The target is a class IV adenylate cyclase from Candidatus Methanosuratincola.

Target sequence: MGCEVEMKAPVEDADIIEGRIREMGGEFLGEKVQEDFYLSHPCRDLRGADEALRLRREGERWMVTFKGARKKGNLKIREELEFAVGDGAVALEVFGRLGFAVGAKVFKIRREYSIIGATIAVDRVEKLGGFVEIEAPKEGDEEERSALVEKVAALIGVEKGLFTTSSYVELLESRSSLSMDSI

Starting nanobody, numbered sequentially along the chain: QVQLQESGGGLVQAGGSLRLSCAASERISGFLSMGWFRQGPGKEREFAAAIYLVLDLSYYADSVKGRFTISRDNDKNTVYLQMNSLKPDDTAVYYCAAGRKEPKSIRYEESDFDYWGQGTQVTVSS

Predicted starting complex, target first:
């Protein structure tokens, strides 16, 4: 069981951010299309407990992820339990038989980079636009890991004031509320 | 070829301080990392400190954290190791290292470095 240390921020031009990552020496790891199904249950208020259960499809790979409640702070720090499943359709059916339903979907194209063990993900999220996520390596204490994340963000031009702890699901929901405004 | 020359070693009493220098034959901005390893009597060489130059972030072995400080002077092509609150267990030959390849993690290993100095002896008496 690991504790992630990461940041997320919106970016206006994902291509420019990718250029900066390469300039500072980031190594491109690949591109992934991610389809995320966030599960809900009427008898367990995951959102109210600040928890998430996600089934993610990446091509032929399927992953189940549970995320525990976020700890206080500027960076996302939370428990994460993750395992692969061989058949995502069957996994969804099993969860359905247990009372879960698909609550939200997130579709994105993720391009990943590495620098000194940190992972930089540049996301193009359907209906939300561009984002960057920087995750520290698992090695090091929290101060070392946080400093690395903040330095990478600074060098690619992402101001600390833009950091958000919001999930893409939360951002999509807040955008739906705002779209109720009159033209 | 890249040459690294350490200096500043010597004998010091416990609680004292020394500053090691590592002069490179090339601009240090051409490296991704520079650092220091040490080998005590009868021990394997171990990581002490490194700086990841493009991010200007420094990393330390737990045994020296808070007491040692790595720094650099690009104009002099030199990296320094300021060693404070020295203990007899810090007695070792200290090697400067430089690498052009991406380190595997912030917990540096010898394989992350391509070039090595010949070492300078630091002896801490009780």
């Amino acid at each position: 069981m690991g504790c992630e240390v990461e940041m997320k921020a919106p970016v206006e031009d994902a291509d420019i951010i990718e250029g900066r990552i390469r300039e500072m020496g980031g190594e491109f790891l690949g591109e992934k299309v991610q389809e995320d199904f966030y599960l809900s249950h009427p008898c367990r208020d995951l959102r109210g407990a600040d928890e998430a259960l996600r089934l993610r499809r990446e091509g032929e790979r399927w992953m189940v992820t549970f995320k525990g409640a976020r700890k206080k702070g500027n960076l996302k720090i939370r428990e994460e339990l993750e395992f692969a499943v061989g058949d995502g359709a069957v996994a969804l059916e099993v969860f359905g038989r247990l009372g879960f339903a698909v609550g939200a979907k997130v579709f994105k194209i993720r391009r990943e980079y590495s620098i000194i063990g940190a992972t930089i993900a540049v996301d193009r999220v359907e209906k939300l636009g561009g984002f960057v996520e920087i995750e520290a390596p698992k090695e090091g204490d929290e101060e070392e890991r946080s400093a690395l994340v903040e330095k990478v963000a600074a060098l690619i031009g992402v101001e600390k004031g833009l950091f958000t702890t919001s999930s893409y699901v939360e951002l999509l929901e807040s955008r739906s509320s705002l779209s109720m405004d009159s033209i | 070829q890249v040459q690294l020359q350490e200096s500043g070693g010597g004998l010091v009493q416990a609680g004292g301080s020394l500053r090691l220098s590592c002069a490179a034959s090339e601009r240090i901005s051409g490296f991704l990392s520079m650092g220091w390893f040490r080998q005590g009597p009868g021990k394997e060489r171990e990581f002490a400190a490194a700086i990841y130059l493009v991010l200007d972030l420094s990393y330390y072995a737990d045994s020296v954290k808070g007491r040692f400080t790595i720094s650099r002077d690009n104009d002099k092509n030199t990296v320094y190791l300021q060693m404070n609150s020295l203990k007899p267990d810090d007695t070792a030959v200290y090697y400067c290292a430089a690498g052009r390849k991406e380190p595997k993690s912030i917990r540096y290993e010898e394989s992350d470095f391509d070039y090595w100095g010949q070492g300078t002896q630091v002896t801490v008496s009780s």

All structures and effects described here are computed predictions, not measurements, and real binding may differ.

The first design is Val54→Pro/Glu102→Ile. In the binder's CDR2, Val54 rests on the target's Met24, while Glu102 in CDR3 packs against target Ile115 and hydrogen-bonds to the backbone of Ile116. With both mutations present, the binder's hold is predicted to loosen sharply, and the starting design remains the incumbent. The model finds no reliable pose. Isoleucine has no side-chain group for hydrogen bonding and proline constrains the loop, so either could be responsible.

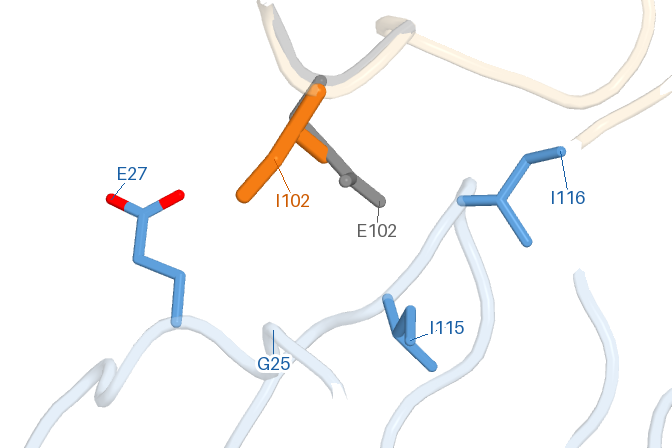
Glu102→Ile laid onto the earlier design's pose near Gly25, Glu27, Ile115 and Ile116, with the old side chain gray, the new one orange and target residues blue. The close-ups each come from a single predicted structure, whose polar contacts are dashed; the description keeps to bonds found in a majority of the models.

Next comes Tyr59→Phe/Lys104→Asn. The binder's Tyr59, in CDR2, lies against target Ile116, and Lys104, in CDR3, just grazes target Gly117. This variant shows greatly reduced predicted binding and is dropped. Its placement on the target is uncertain. A hydroxyl and a positive charge disappear together, so their effects cannot be separated here.

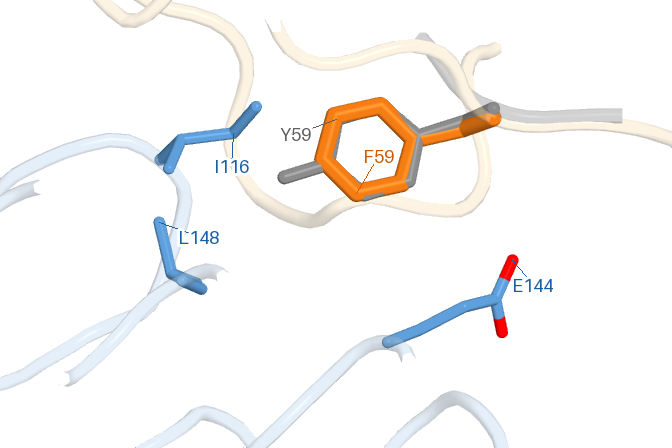
Tyr59→Phe with target residues Ile116, Glu144 and Leu148.

Ser29→Asp/Val54→Ser alters a CDR1 residue with no steady target contact, along with the valine on the target's Met24. The modeled complex suggests that the pair tightens binding, and it becomes the incumbent. Ser54 still packs on Met24 and adds a hydrogen bond to its backbone, while Asp29 stays uninvolved. The binder's Leu55 gains target Ile115 but gives up Leu155 and a backbone hydrogen bond to Lys151. A small hydroxyl plausibly suits the backbone at this helix end, though neither mutation is tested alone.

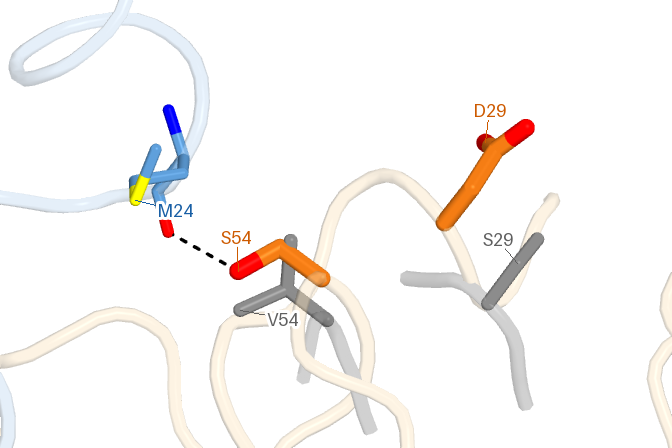
Ser29→Asp/Val54→Ser with target residue Met24.

Tyr52→Leu/Pro103→Leu changes binder residues that meet on the target's Ile116, with Tyr52 of CDR2 also covering Ile115. The double substitution is expected to reduce affinity severely and is not kept. No dependable complex emerges. Leucine is hydrophobic, but it may be a poor stand-in for the broad tyrosine ring, for the proline that shapes CDR3, or for both.

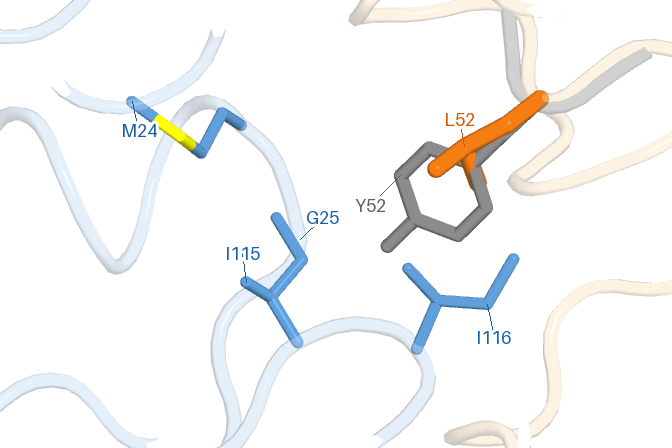
Tyr52→Leu laid onto the earlier design's pose near target Met24, Gly25, Ile115 and Ile116.

Ser105→Phe replaces a CDR3 serine that sits against the target's Glu139. What it does, in the prediction, is cut binding drastically, so the serine stays. The binder no longer docks convincingly. A bulky nonpolar ring probably fits badly beside this acidic loop.

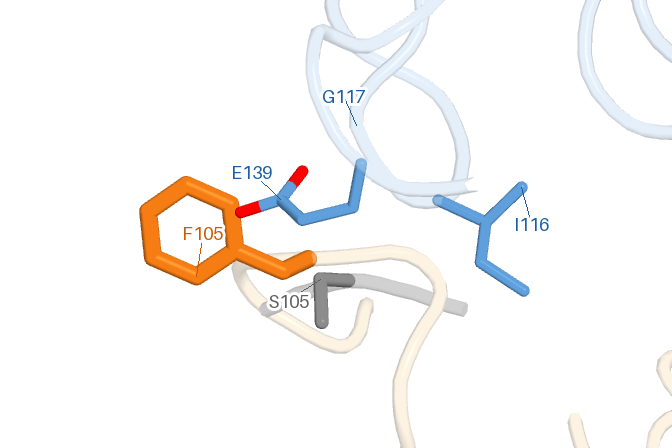
Ser105→Phe laid onto the earlier design's pose near target Ile116, Gly117 and Glu139.

Glu109→Lys reverses the charge of a CDR3 residue that has no consistent contact with the target. The variant's predicted binding outperforms the incumbent's, and the mutation is carried forward. Lys109 makes no steady contact either, but the binder's Tyr52 now hydrogen-bonds to the backbone of target Met24, and its Ser105 to target Glu139. The benefit looks indirect: a more positive CDR3 may better complement the target's Glu139, Asp141 and Glu144, or the loop may settle differently.

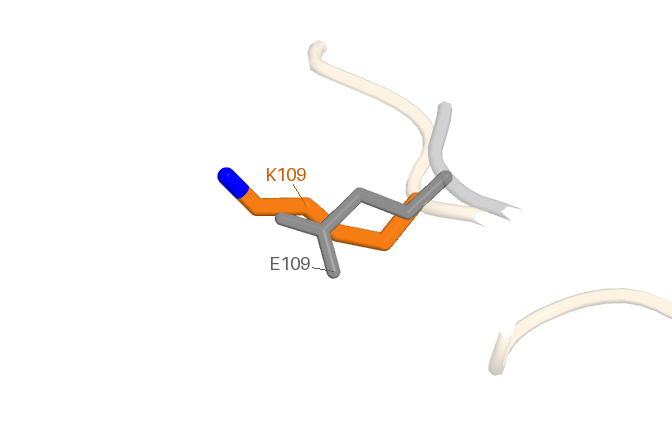
Glu109→Lys, with no target residue close enough to be drawn.

Leu55→Ile swaps in an isomer where CDR2 packs against the target's Ile115, Lys151 and Val152. With isoleucine there, the modeled hold loosens considerably, and the incumbent stands. Ile55 packs on target Leu155 instead, and the binder's Tyr52 loses its hydrogen bond to Met24. Branching closer to the backbone seems to shift how the loop sits, so shape appears to matter as well as hydrophobicity.

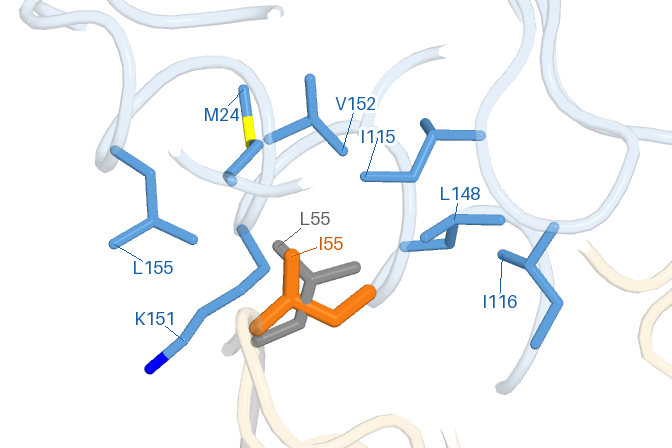
Leu55→Ile among target residues including Ile115, Lys151, Val152 and Leu155.

Leu57→Pro changes the CDR2 residue lying along the target's helix at Leu148 and Lys151. The variant shows much weaker computed binding and is discarded. The model cannot settle on a pose. Proline probably lacks the reach to cover the helix, and it may also distort the binder's backbone.

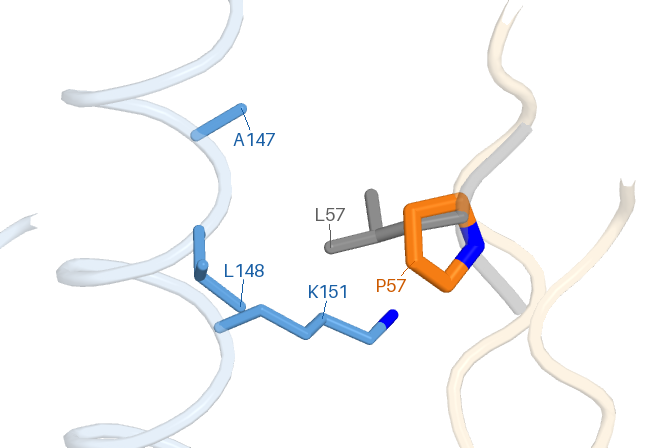
Leu57→Pro laid onto the earlier design's pose near target Ala147, Leu148 and Lys151.

Leu57→Asp puts a negative charge at the same contact with target Leu148 and Lys151. The modeling suggests that this loosens binding greatly, and Leu57 is retained. No trustworthy arrangement is found. Although aspartate could in principle pair with the lysine, this result and the proline one suggest that the site needs extended nonpolar packing against Leu148 and the hydrocarbon stretch of Lys151.

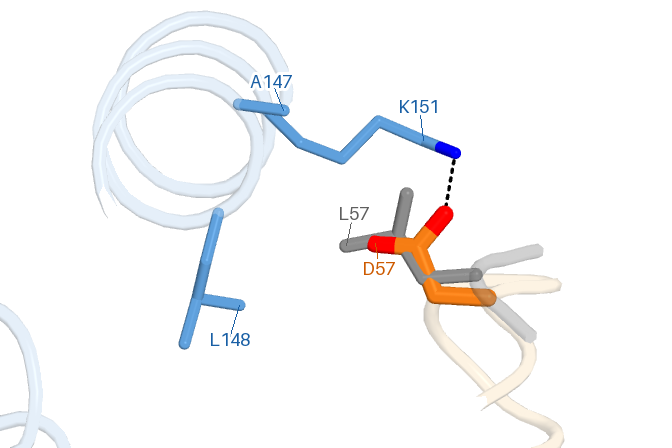
Leu57→Asp with target residues Ala147, Leu148 and Lys151.

Tyr59→Phe now appears alone, in an incumbent where the tyrosine only brushes the target's Ile116, Glu144 and Leu148. The substitution reduces predicted affinity by a wide margin and is set aside. Phe59 packs on Ile116, but the hydrogen bond from binder Tyr52 to target Met24 disappears. The hydroxyl evidently matters in the model, although its light contacts do not explain why. Its loss may also have contributed in the earlier pairing with Lys104→Asn.

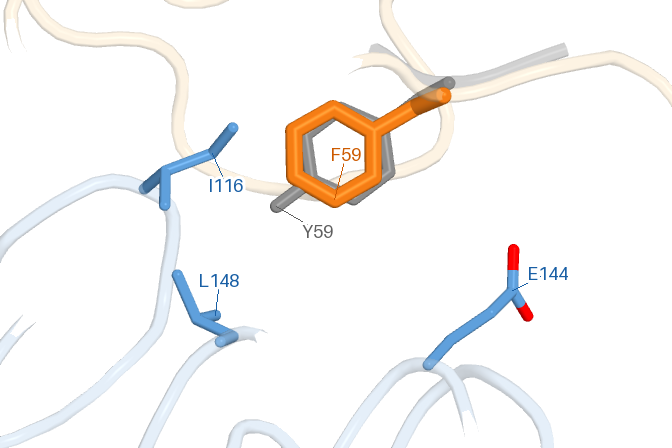
Tyr59→Phe beside the target's Ile116, Glu144 and Leu148.

In Leu32→Val/Ile106→His, the CDR1 leucine lies at the fringe of target Met24 and Gly25, and the CDR3 isoleucine packs against target Ile116, Glu139 and Glu144. The expected effect is a steep drop in binding, so neither mutation is kept. The pose is left unresolved. A polar histidine ring may sit poorly against Ile116, but shortening residue 32 could equally contribute.

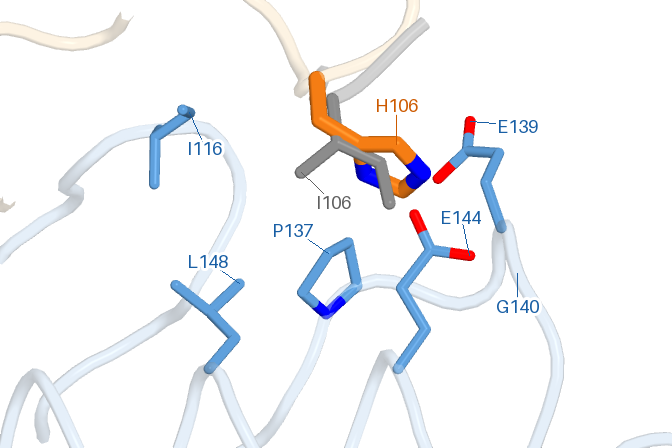
Ile106→His with target residues including Ile116, Glu139 and Glu144.

Tyr59→Lys exchanges the ring skimming target Ile116, Glu144 and Leu148 for a flexible, positively charged chain. This variant's predicted binding falls far short of the incumbent's, and it is dropped. It has no well-defined position on the target. Having Glu144 nearby is apparently not enough to favor lysine, and with phenylalanine also faring badly, the site seems to need both ring and hydroxyl.

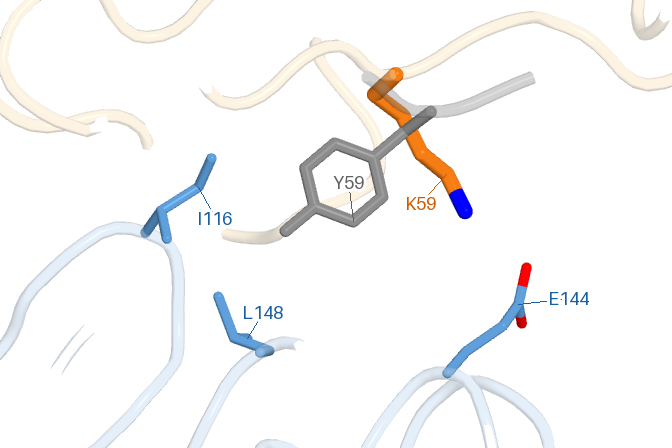
Tyr59→Lys with target residues Ile116, Glu144 and Leu148.

Leu32→Glu places a charge on the CDR1 residue that lightly touches the target's Met24 and Gly25. With glutamate present, the hold is expected to loosen dramatically, so leucine stays. The model offers no credible complex. Such faint contacts do not account for so large an effect. Leu32 may help support the binding loops, or a carboxylate may be unwelcome near the target's backbone carbonyls.

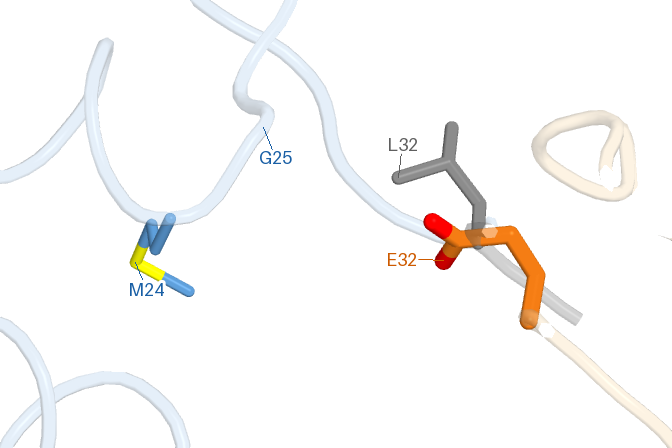
Leu32→Glu with target residues Met24 and Gly25.

Glu102→Gln neutralizes the CDR3 residue that packs on target Glu27 and Ile115 and hydrogen-bonds to the backbone of Ile116. The variant shows improved predicted binding and becomes the incumbent. Gln102 keeps those contacts and adds a hydrogen bond to the backbone of target Gly25. The likely reason is that an amide can donate hydrogen bonds as well as accept them, and it removes a negative charge beside Glu27 with almost no change in shape.

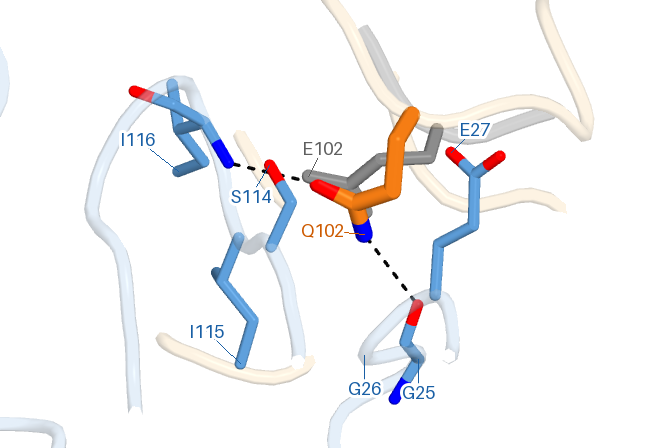
Glu102→Gln with target residues including Gly25, Glu27, Ile115 and Ile116.

Ile106→Pro changes the CDR3 side chain nestled against target Ile116, Glu139, Gly140 and Glu144. The modeled complex suggests essentially no change in binding, and the incumbent keeps its place. Pro106 holds on to Ile116 and Glu139 and picks up Pro137 in place of Gly140 and Glu144, while the binder's Tyr59 settles against Ile116. Another compact nonpolar residue can apparently do the same job.

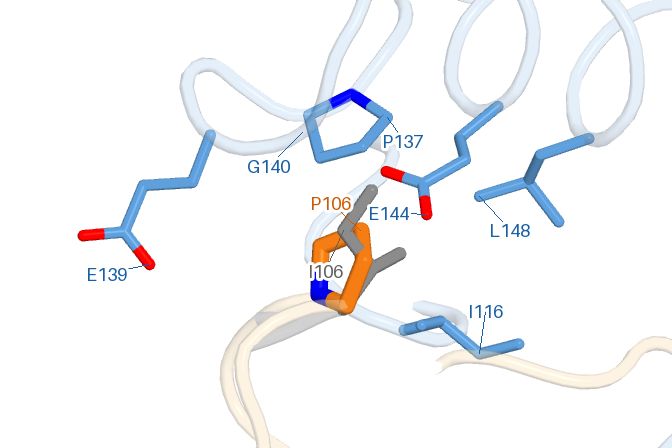
Ile106→Pro with target residues including Ile116, Pro137, Glu139, Gly140 and Glu144.

Leu32→Met/Tyr52→Gln alters the leucine grazing target Gly25 and the tyrosine that covers target Ile115 and Ile116 while hydrogen-bonding to the Met24 backbone. Together the substitutions reduce predicted affinity, and they are not adopted. Met32 remains marginal, and Gln52 keeps only Ile116. The binder's Tyr59 and Tyr108 gain packing on Ile116, but its Leu55 loses target Met24 and Lys151. The contacts point toward loss of the tyrosine, though the methionine cannot be excluded as a cause.

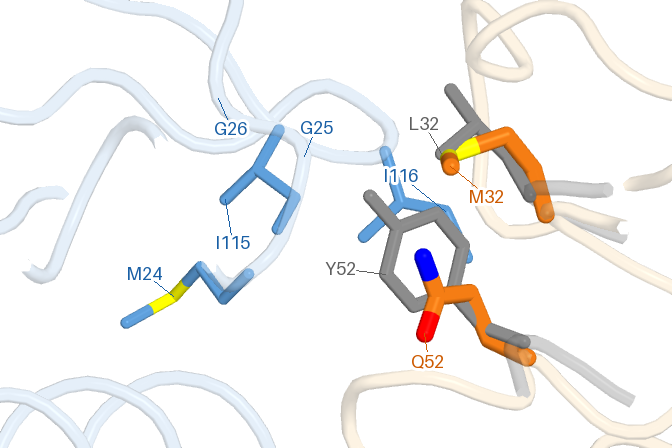
Leu32→Met/Tyr52→Gln with target residues including Met24, Gly25, Ile115 and Ile116.

Ser105→Gly removes the CDR3 side chain that packs against and hydrogen-bonds to the target's Glu139. In the prediction, this leaves binding about where it was, and the incumbent is retained. Gly105 makes only glancing contact with target Ile116, Gly117 and Glu139, while binder Tyr59 gains packing on Ile116. Set beside the phenylalanine result, this suggests that small size matters more here than the hydrogen bond.

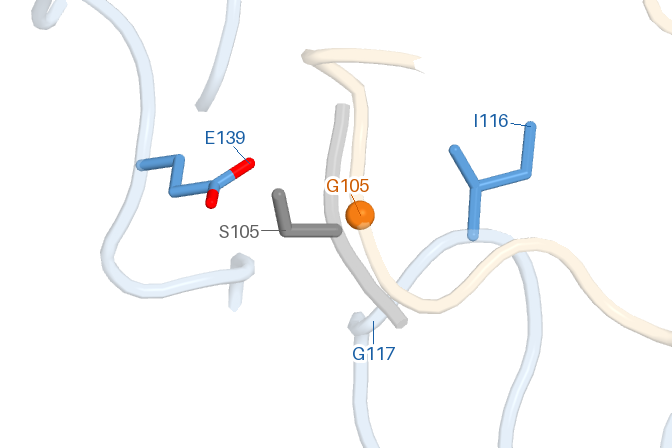
Ser105→Gly with target residues Ile116, Gly117 and Glu139.

The best design overall carries Ser29→Asp/Val54→Ser/Glu102→Gln/Glu109→Lys. It is predicted to bind far better than the starting nanobody, with a confidently modeled interface.

Final sequence: QVQLQESGGGLVQAGGSLRLSCAASERIDGFLSMGWFRQGPGKEREFAAAIYLSLDLSYYADSVKGRFTISRDNDKNTVYLQMNSLKPDDTAVYYCAAGRKQPKSIRYKESDFDYWGQGTQVTVSS

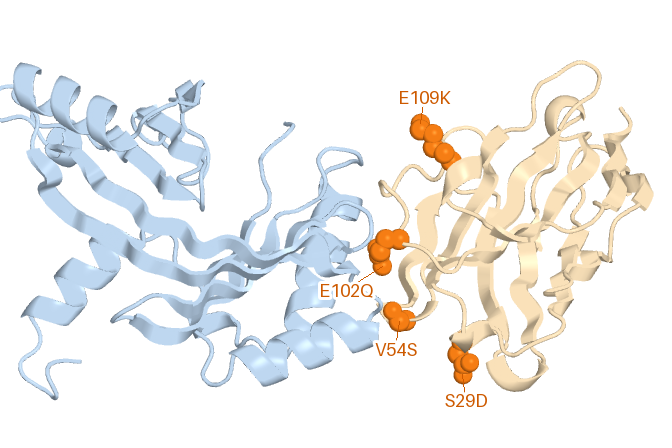
The final complex, with the target pale blue, the binder pale orange and the side chains that differ from the start as orange spheres.

For this target, the predictions favor a binder that covers the hydrophobic surface around Ile115, Ile116 and the helix bearing Leu148, Lys151 and Leu155. On the binder, that means tyrosine at 52, leucines at 55 and 57, and isoleucine or proline at 106. Pro103 also rests on target Ile116, though it is never changed alone. Tyr59 and Leu32 are worth keeping despite their modest contacts.

Around that core, the predictions favor neutral polar groups that reach the target's backbone: the binder's Tyr52 and Ser54 to Met24, and its Gln102 to Gly25 and Ile116. The support for Ser54 comes only in combination with Asp29. Positive charge appears to suit the target's acidic patch, where binder Lys65, in the framework, forms salt bridges with Asp141 and Glu144, and Arg107 with Glu144, although neither binder residue is varied. Lysine is preferred to glutamate at binder position 109 even without direct contact, and position 105 is best kept small.

The predictions argue against bulk at binder position 105, proline or aspartate at 57, and negative charge at 32 or 102. They also disfavor lysine at 59 and the seemingly conservative Leu55→Ile and Tyr59→Phe, each of which carries a large predicted cost.